# Editing a nanobody against an Actinoplanes glycosyltransferase

The target is a glycosyltransferase family 2 protein from Actinoplanes, shown here as what may be only one of its domains.

Target sequence: MLISVVVPVYNEEHFLRACLDAILRQHEPVHEIVVVDNGSDDATPRILDEYAGRVTILHEPRRGVQHARNRGLDAATGDVLGRIDADTR

Starting nanobody, numbered sequentially from its first residue: QVQLVESGGGVVQTGDSLMLSCTVSGHTSSIKSVGWFRQTPRKQREFVAAIAVVRDKTIYGNSVKGRFTVSRDNAKNMVYLRMNSLKPEDTAVYFCAVVEGPPALSESEKSYDYWGQGTQVTVSS

In silico complex, binder last:
């Protein structure tokens, strides 16, 4: 089983690092982390670029978490078990 | 340690189709995906399309979705970009690039480890 985690984000510059770092620190690492930037206009894109060697970075300009989630699900190369919001620890 | 050569560029008219090829050579066993980007002189490099080795998963930039198709021929170590319904705004230098990973796919140019030299596509009105 190849586990993919989909993380839609919109203007989460304050929580994004903590969220991604928590996923990356998991005892059993996932197959991939798919982060979908839903048209952020804060520091979110710059923070995501710091993770370019560790997470998939996608962009969804259509506003709405469902659009970002769907883009992540469509791009996932593994089996998706659910989503994690960027403000979740 | 990976070399990329783009080919197939040229001058075409609005509405035409064109197929670009990316020949991938060198140490190819660690490659996770091949992507296409394009660059105009006054704009940032724009993601176009990518194809992952895993399950041949594809992703497309919003400006080309429905018009462009990325595919690969594993036996020839080649990746193709078929561009249909070309518009003047598609005029750019097109680059292929490789992710050795992780991640397997990305729209971020910073995820890509090796880049080709580029091939010019010009679409006349």

Every verdict on binding below comes from a predicted interface score, and the structures are modelled too; nothing was measured.

## V54K and S106Y

The first variant combined V54K in CDR2 with S106Y in CDR3. Its predicted interface was likely much worse than that of the parent sequence, which stayed as it was. V54 had rested against the target's T77, and the side chain of S106 had hydrogen-bonded to the backbone of the target's I57. With both substitutions, the model could no longer place the binder with confidence, so no new contacts can be read. Tyrosine is far larger than serine and may not have fitted beside I57.

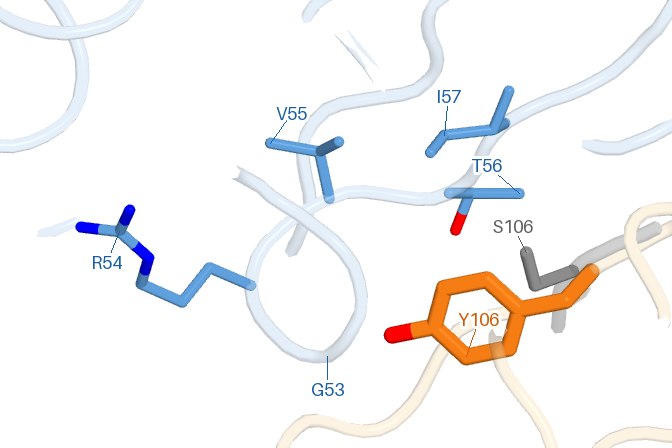
Close-up of S106Y near the target's G53, R54, V55, T56 and I57, with the old side chain in gray, the new one in orange and the target's residues in blue. Here and below, any dashes link polar atoms that lie close in one sampled model; the description keeps to bonds found in a majority of the models.

## A52L and L105I

This variant paired A52L in CDR2 with L105I in CDR3. The model said the two together strengthened the interface, and both were carried forward. A52 had made only marginal contact with the target's T77, while L52 settled against it, probably because leucine offers more nonpolar surface. I105 kept the hydrogen bond that L105's backbone had made to T56. Nearby, R55 gained contact with T77 and K57 with A76, while V54 lost its contact with T77. The two substitutions were not tested apart.

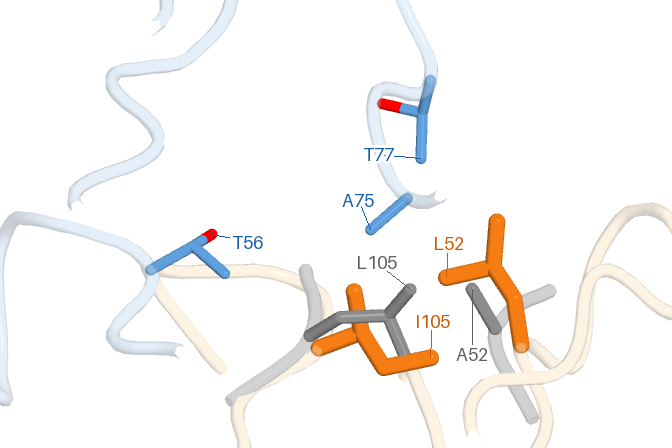
Close-up of A52L and L105I, with the target's T56, A75 and T77.

## R55N and S108F

Next came R55N in CDR2 and S108F in CDR3. The pair was predicted to destabilize the complex severely, and neither was kept. In the parent sequence, R55 lay against the target's T77 and its side chain hydrogen-bonded to that residue's backbone, while S108 packed on I57. The variant had no reliable modelled pose. Asparagine is shorter than arginine and phenylalanine much bulkier than serine, so either change in size could have contributed.

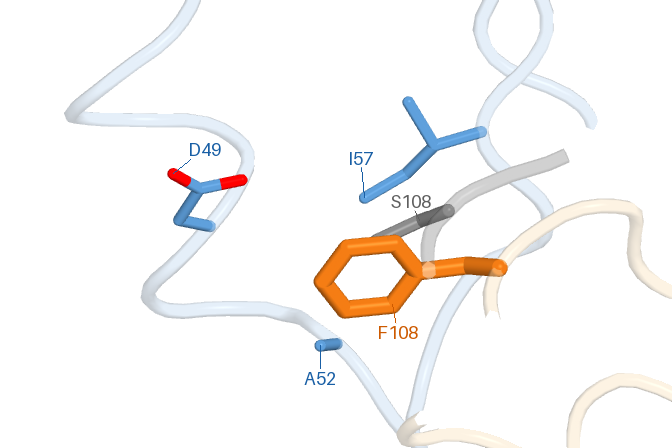
Close-up of S108F, with the target's D49, A52 and I57.

## S106L and S108K

Two CDR3 serines changed here, through S106L and S108K. Against this target the combination was predicted to be strongly unfavorable, and the parent sequence was retained. S106 had hydrogen-bonded through its side chain to the backbone of I57, and S108 had packed on the same target residue. The model gave no trustworthy placement for the replacements. Both are larger than serine, which may have been too much for this stretch against I57.

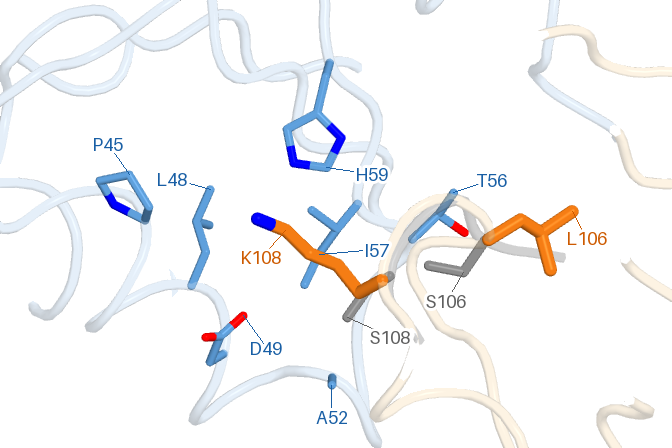
Close-up of S106L and S108K, laid onto the earlier design's pose, with the target's P45, L48, D49, A52, T56, I57 and H59.

## S106R and K110R

This variant carried S106R and K110R, both in CDR3. Its predicted interface was likely much worse than the parent's, so neither substitution went forward. S106 had bonded to the backbone of I57, and K110 had packed against the target's D49. Their replacements could not be positioned with confidence. K110R preserved the positive charge, whereas S106R put a long, charged side chain where a small one had been; that increase in size is a plausible problem, though the pair was not separated.

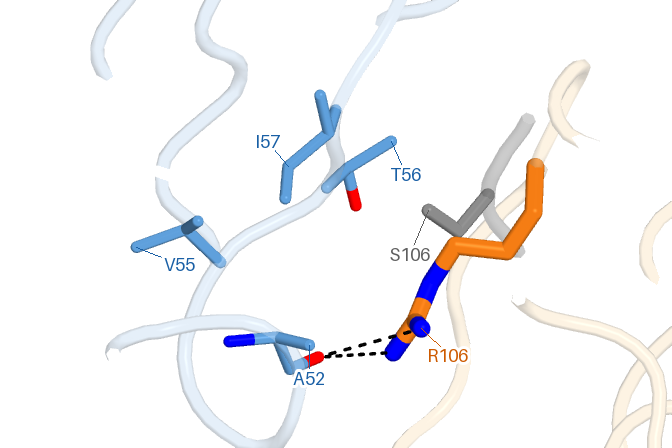
Close-up of S106R, with the target's A52, V55, T56 and I57.

## P102V and S106I

P102V and S106I were the next CDR3 substitutions. The model said they greatly weakened the interface, and the parent sequence was unchanged. P102 had sat at the margin of the target's A52, G53 and R54, while S106 held its side-chain hydrogen bond to the backbone of I57. The new complex lacked a dependable pose. Isoleucine is larger than serine and cannot make that hydrogen bond, so S106I may have contributed, but P102V was never tested alone.

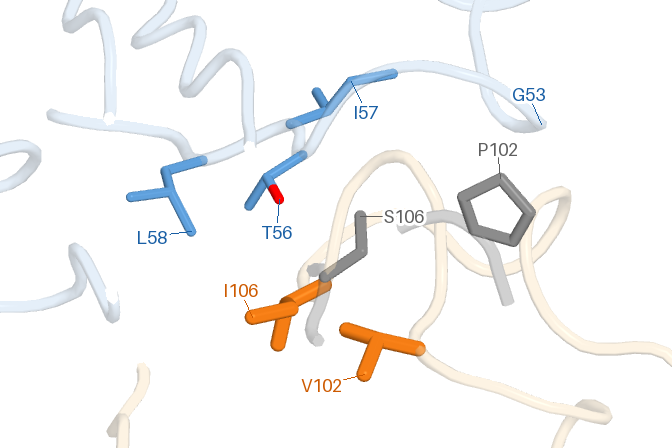
Close-up of P102V and S106I, laid onto the earlier design's pose, with the target's G53, T56, I57 and L58.

## R55H and K110L

This variant joined R55H in CDR2 with K110L in CDR3. Together they were predicted to stabilize the complex, and both entered the parent sequence. R55 had packed on the target's T77 and hydrogen-bonded to its backbone; H55 had no steady contact with the target. L110 still packed on D49, as K110 had, and K57 lost its contact with A76. With contacts lost and none gained, the modelled interface does not explain the gain.

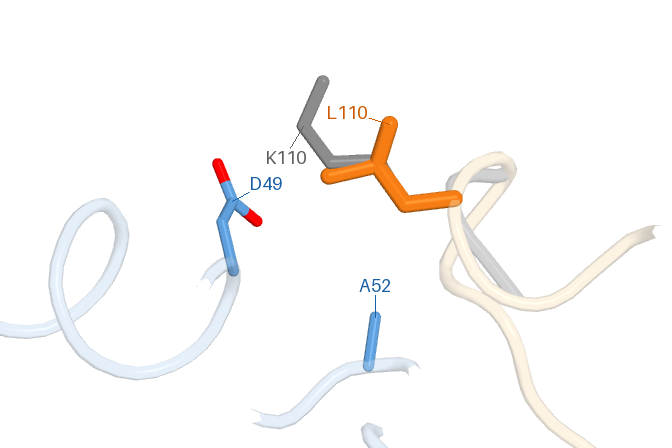
Close-up of K110L, with the target's D49 and A52.

## I105L and L110K

I105L and L110K, both in CDR3, put back the residues of the starting nanobody. Against the target the pair was predicted to be strongly unfavorable, and the parent sequence kept I105 and L110. Yet the listed contacts did not change: the backbone of residue 105 still hydrogen-bonded to T56, and residue 110 still packed on D49. The contacts therefore do not account for the large drop, nor do they show which reversal mattered more.

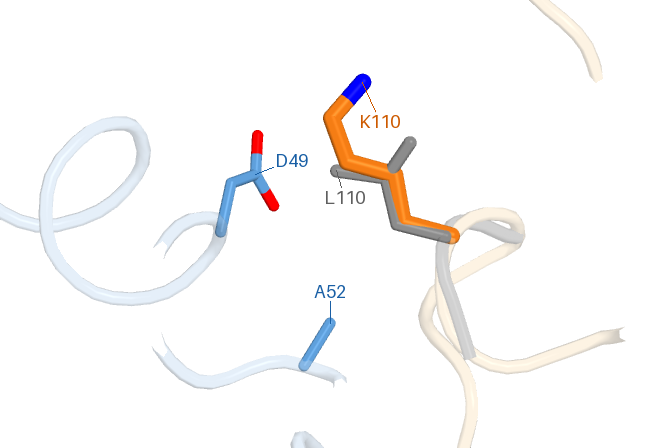
Close-up of L110K, with the target's D49 and A52.

## L52I and P103L

Here L52I in CDR2 accompanied P103L in CDR3. The predicted interface was likely worse than the parent's, and neither substitution was adopted. Residue 52 stayed at the edge of T77 in either form. P103 had packed on the target's G53, V55 and T56, whereas L103 met R54 and V55. H55 gained contact with T77, but K57 lost its own, and N62 lost hydrogen bonds to R71 and to the backbone of H59. Losing those polar contacts may have outweighed the gain.

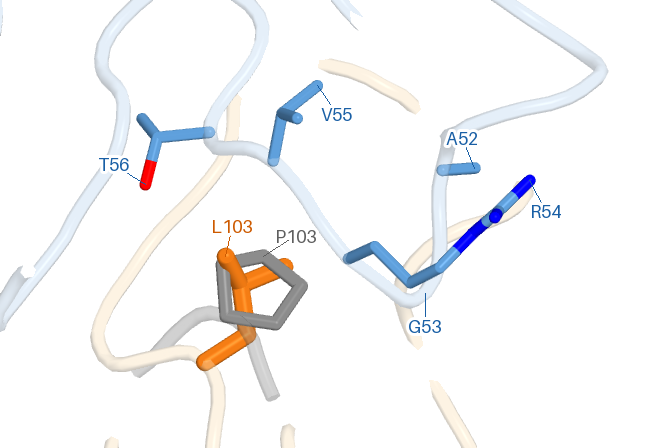
Close-up of P103L, with the target's A52, G53, R54, V55 and T56.

## L52A and L110K

L52A in CDR2 and L110K in CDR3 again restored starting residues. The model said this combination weakened the interface, and the parent sequence stood. L52 had only grazed the target's T77; A52 had no steady contact at all, perhaps because its side chain is smaller. K110 packed on D49 just as L110 had. Elsewhere, K57 lost a hydrogen bond to the backbone of A76, and N62 lost one to the backbone of H59.

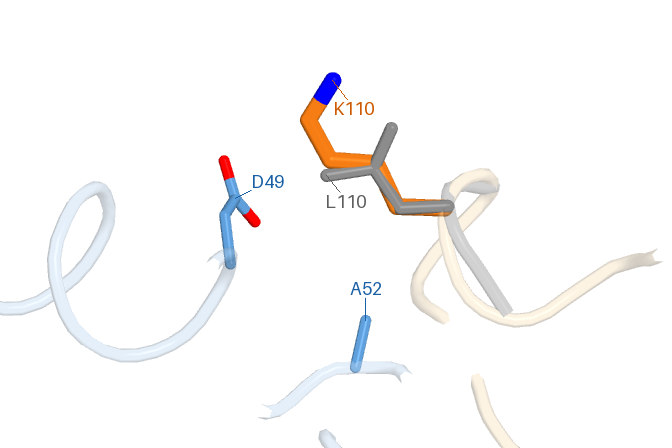
Close-up of L110K in the variant that also carried L52A, with the target's D49 and A52.

## E107L and S108D

The CDR3 neighbors E107 and S108 became leucine and aspartate through E107L and S108D. The variant was predicted to destabilize the complex severely, and neither substitution was kept. E107 had been the busiest binder residue, with a salt bridge to the target's R71, hydrogen bonds to I57 and H59, and packing on L58. S108 had packed on I57. No confident placement remained. Leucine has no charge to pair with R71, a likely cost, though S108D may have added to it.

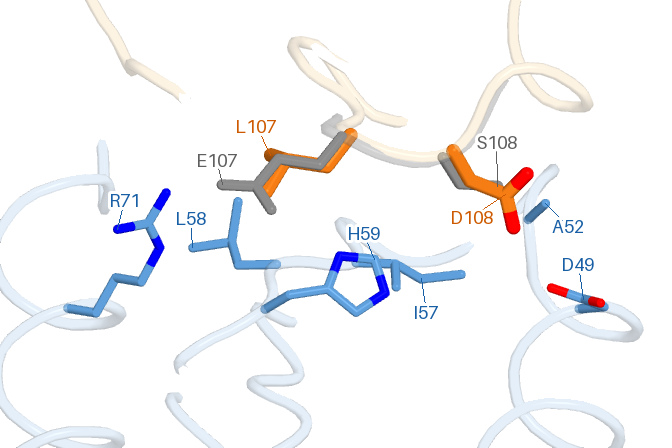
Close-up of E107L and S108D, laid onto the earlier design's pose, with the target's D49, A52, I57, L58, H59 and R71.

## I59F and L110I

I59F in CDR2 was combined with L110I in CDR3. Against the target, this pair was predicted to be strongly unfavorable, leaving the parent sequence in place. Both new residues kept the old contacts, F59 with A75 and I110 with D49, and I110 also reached A52. However, K57 lost its packing on A75 and T77, and N62 lost its hydrogen bond to the backbone of H59. The larger aromatic ring at 59 may have disturbed its surroundings.

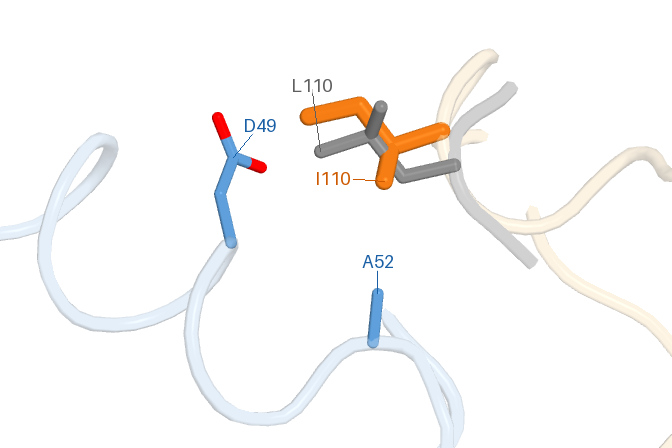
Close-up of L110I, with the target's D49 and A52.

## L52G and K57V

Both substitutions in this variant, L52G and K57V, lay in CDR2. The predicted interface was likely much worse than the parent's, and neither was carried forward. K57 had hydrogen-bonded through its side chain to the backbones of the target's D74 and A76 while packing on A75 and T77; V57 retained only A75. G52 lost the slight contact with T77. N62 also lost its bonds to R71 and the backbone of H59, although H55 gained T77. Valine's inability to hydrogen-bond through its side chain probably contributed.

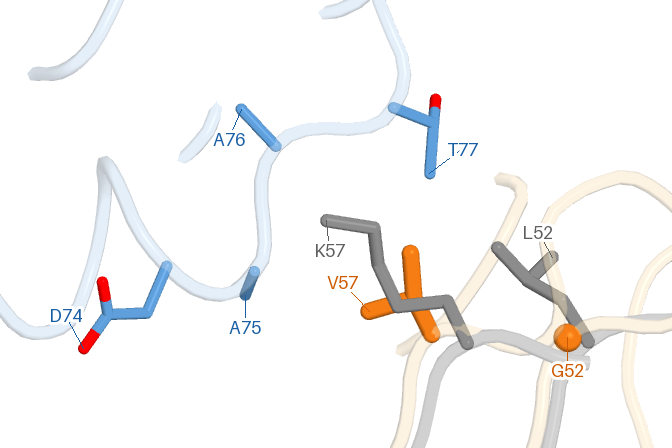
Close-up of L52G and K57V, with the target's D74, A75, A76 and T77.

## I105Y and S106F

I105Y and S106F placed two aromatic residues side by side in CDR3. The model said they greatly weakened the interface, and the parent sequence was kept. I105 had contributed a backbone hydrogen bond to the target's T56, and S106 a side-chain hydrogen bond to the backbone of I57. Neither could be confirmed in the variant, whose pose was unreliable. The added bulk may have been hard to accommodate.

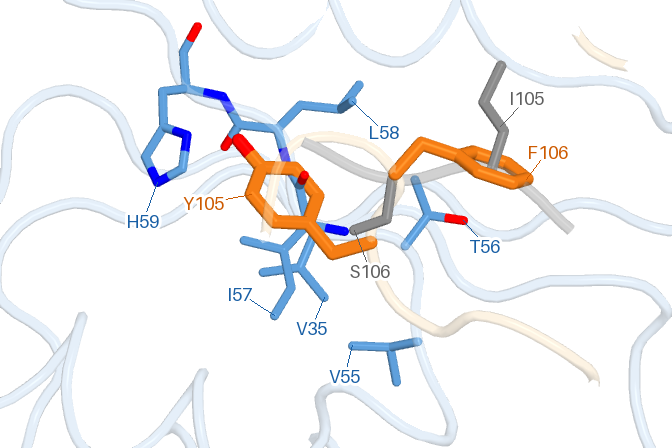
Close-up of I105Y and S106F, laid onto the earlier design's pose, with the target's V35, V55, T56, I57, L58 and H59.

## I105T and S106T

The same two CDR3 positions both received threonine, through I105T and S106T. The complex was predicted to be severely destabilized, and neither substitution was retained. Again, the modelled pose was too uncertain to show whether the bonds to T56 and I57 survived. Threonine keeps serine's hydroxyl but is slightly larger, so even modest extra size at 106 may matter. I105T also replaced a nonpolar side chain with a polar one, and the two effects cannot be separated.

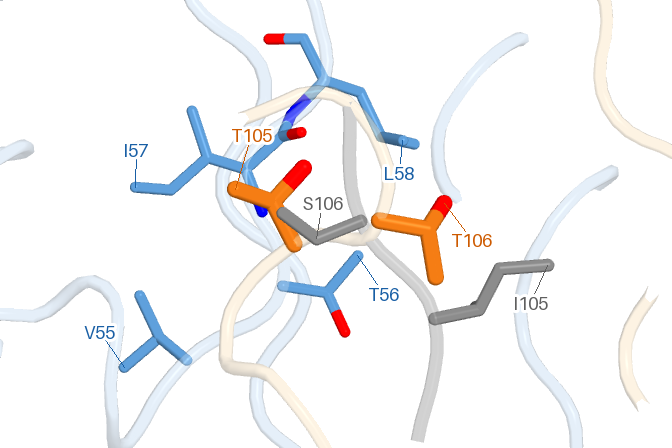
Close-up of I105T and S106T, laid onto the earlier design's pose, with the target's V55, T56, I57 and L58.

## L52F and S106D

This variant brought together L52F in CDR2 and S106D in CDR3. Against the target it was predicted to be strongly unfavorable, and the parent sequence remained. L52 had touched T77 only lightly, and S106 had bonded to the backbone of I57. The model offered no confident position for either replacement. Aspartate is larger than serine and negatively charged, either of which may have hurt, while phenylalanine added bulk at 52.

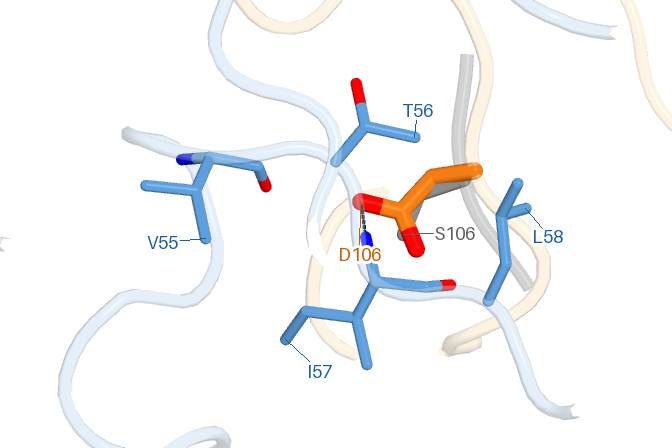
Close-up of S106D, with the target's V55, T56, I57 and L58.

## H55R and V99I

H55R in CDR2 returned arginine to its starting position, alongside V99I in CDR3. The predicted interface was likely better than the parent's, and both substitutions were adopted. H55 had made no steady contact, whereas R55 packed on the target's T77 and hydrogen-bonded to its backbone. Arginine's longer, polar side chain plausibly helped. Neither V99 nor I99 touched the target steadily, so any contribution from V99I is not visible in the contacts.

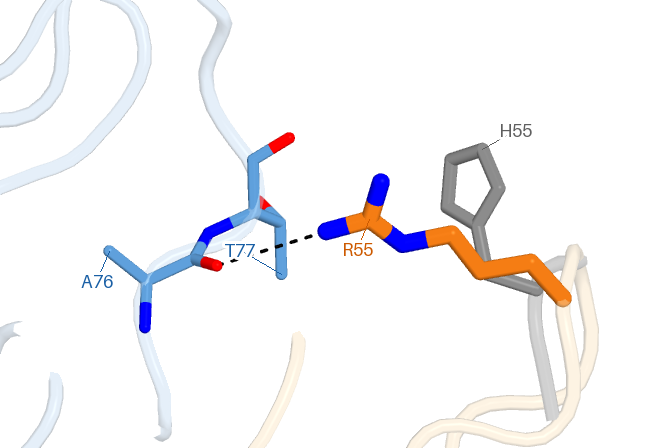
Close-up of H55R, with the target's A76 and T77.

## E107Q and S111T

The last variant held E107Q and S111T, both in CDR3. The model said they greatly weakened the interface, and neither was kept. Q107 preserved much of E107's network, including the backbone pairing with I57, the packing on L58 and a hydrogen bond to R71. It lost the salt bridge to R71 and a hydrogen bond to H59. T111 kept the side-chain hydrogen bond to the backbone of A52. Loss of the negative charge opposite R71 is the likeliest reason, although S111T was not tested alone.

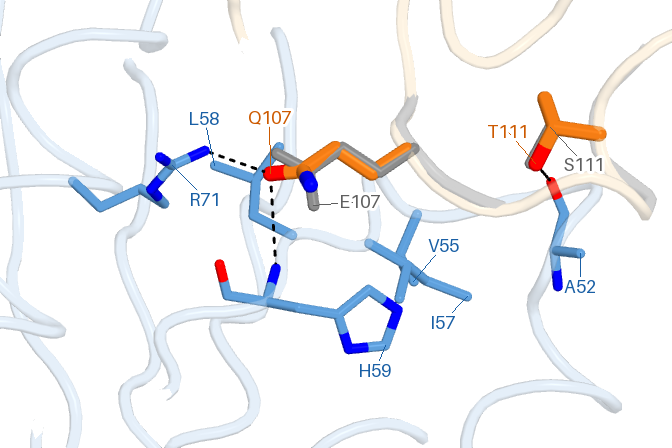
Close-up of E107Q and S111T, with the target's A52, V55, I57, L58, H59 and R71.

## The overall best design

The best design was the variant that added H55R and V99I. It differs from the start by A52L, V99I, L105I and K110L, and its predicted interface is far better.

Final nanobody sequence: QVQLVESGGGVVQTGDSLMLSCTVSGHTSSIKSVGWFRQTPRKQREFVAAILVVRDKTIYGNSVKGRFTVSRDNAKNMVYLRMNSLKPEDTAVYFCAVIEGPPAISESELSYDYWGQGTQVTVSS

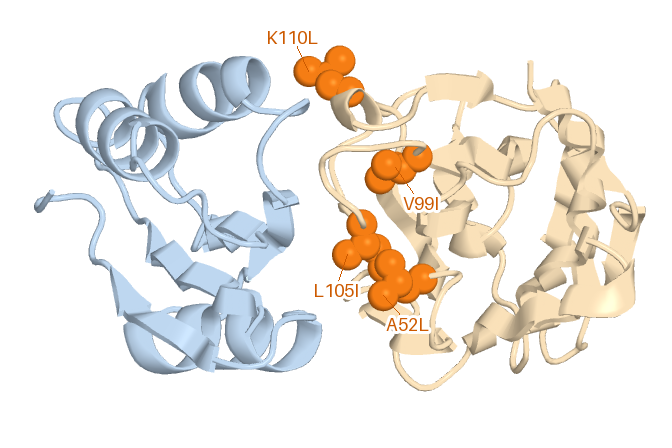
The whole final complex, with the target in pale blue, the binder in pale orange and the side chains that differ from the start as orange spheres.

## What this target wants from a binder

The predictions favor a CDR3 that runs along the target's 52–59 stretch and a CDR2 that covers D74 to T77. At 107 they favor glutamate, whose negative charge suits the target's R71; leucine and glutamine both came out far worse, each with a partner substitution. At 106 they favor small, polar serine beside I57. All seven replacements were larger and fared badly, though never alone. Serine at 108 also looks safest, with the same caveat.

In CDR2, lysine at 57 suits the exposed backbone near D74, and arginine at 55 suits T77, although histidine was tolerated in one improved combination. Leucine at 52 appeared in every improved design, while alanine, isoleucine, glycine and phenylalanine all came in weaker pairs. Isoleucine is the better-supported choice at 59.

Proline at 103 and isoleucine at 105 are favored too, and leucine at 110 is preferred over lysine despite D49 nearby, for reasons the contacts do not reveal. The predictions advise against bulk beside I57, loss of charge opposite R71 and loss of polar reach near D74. Because the substitutions came in pairs, these are working preferences, best checked one position at a time.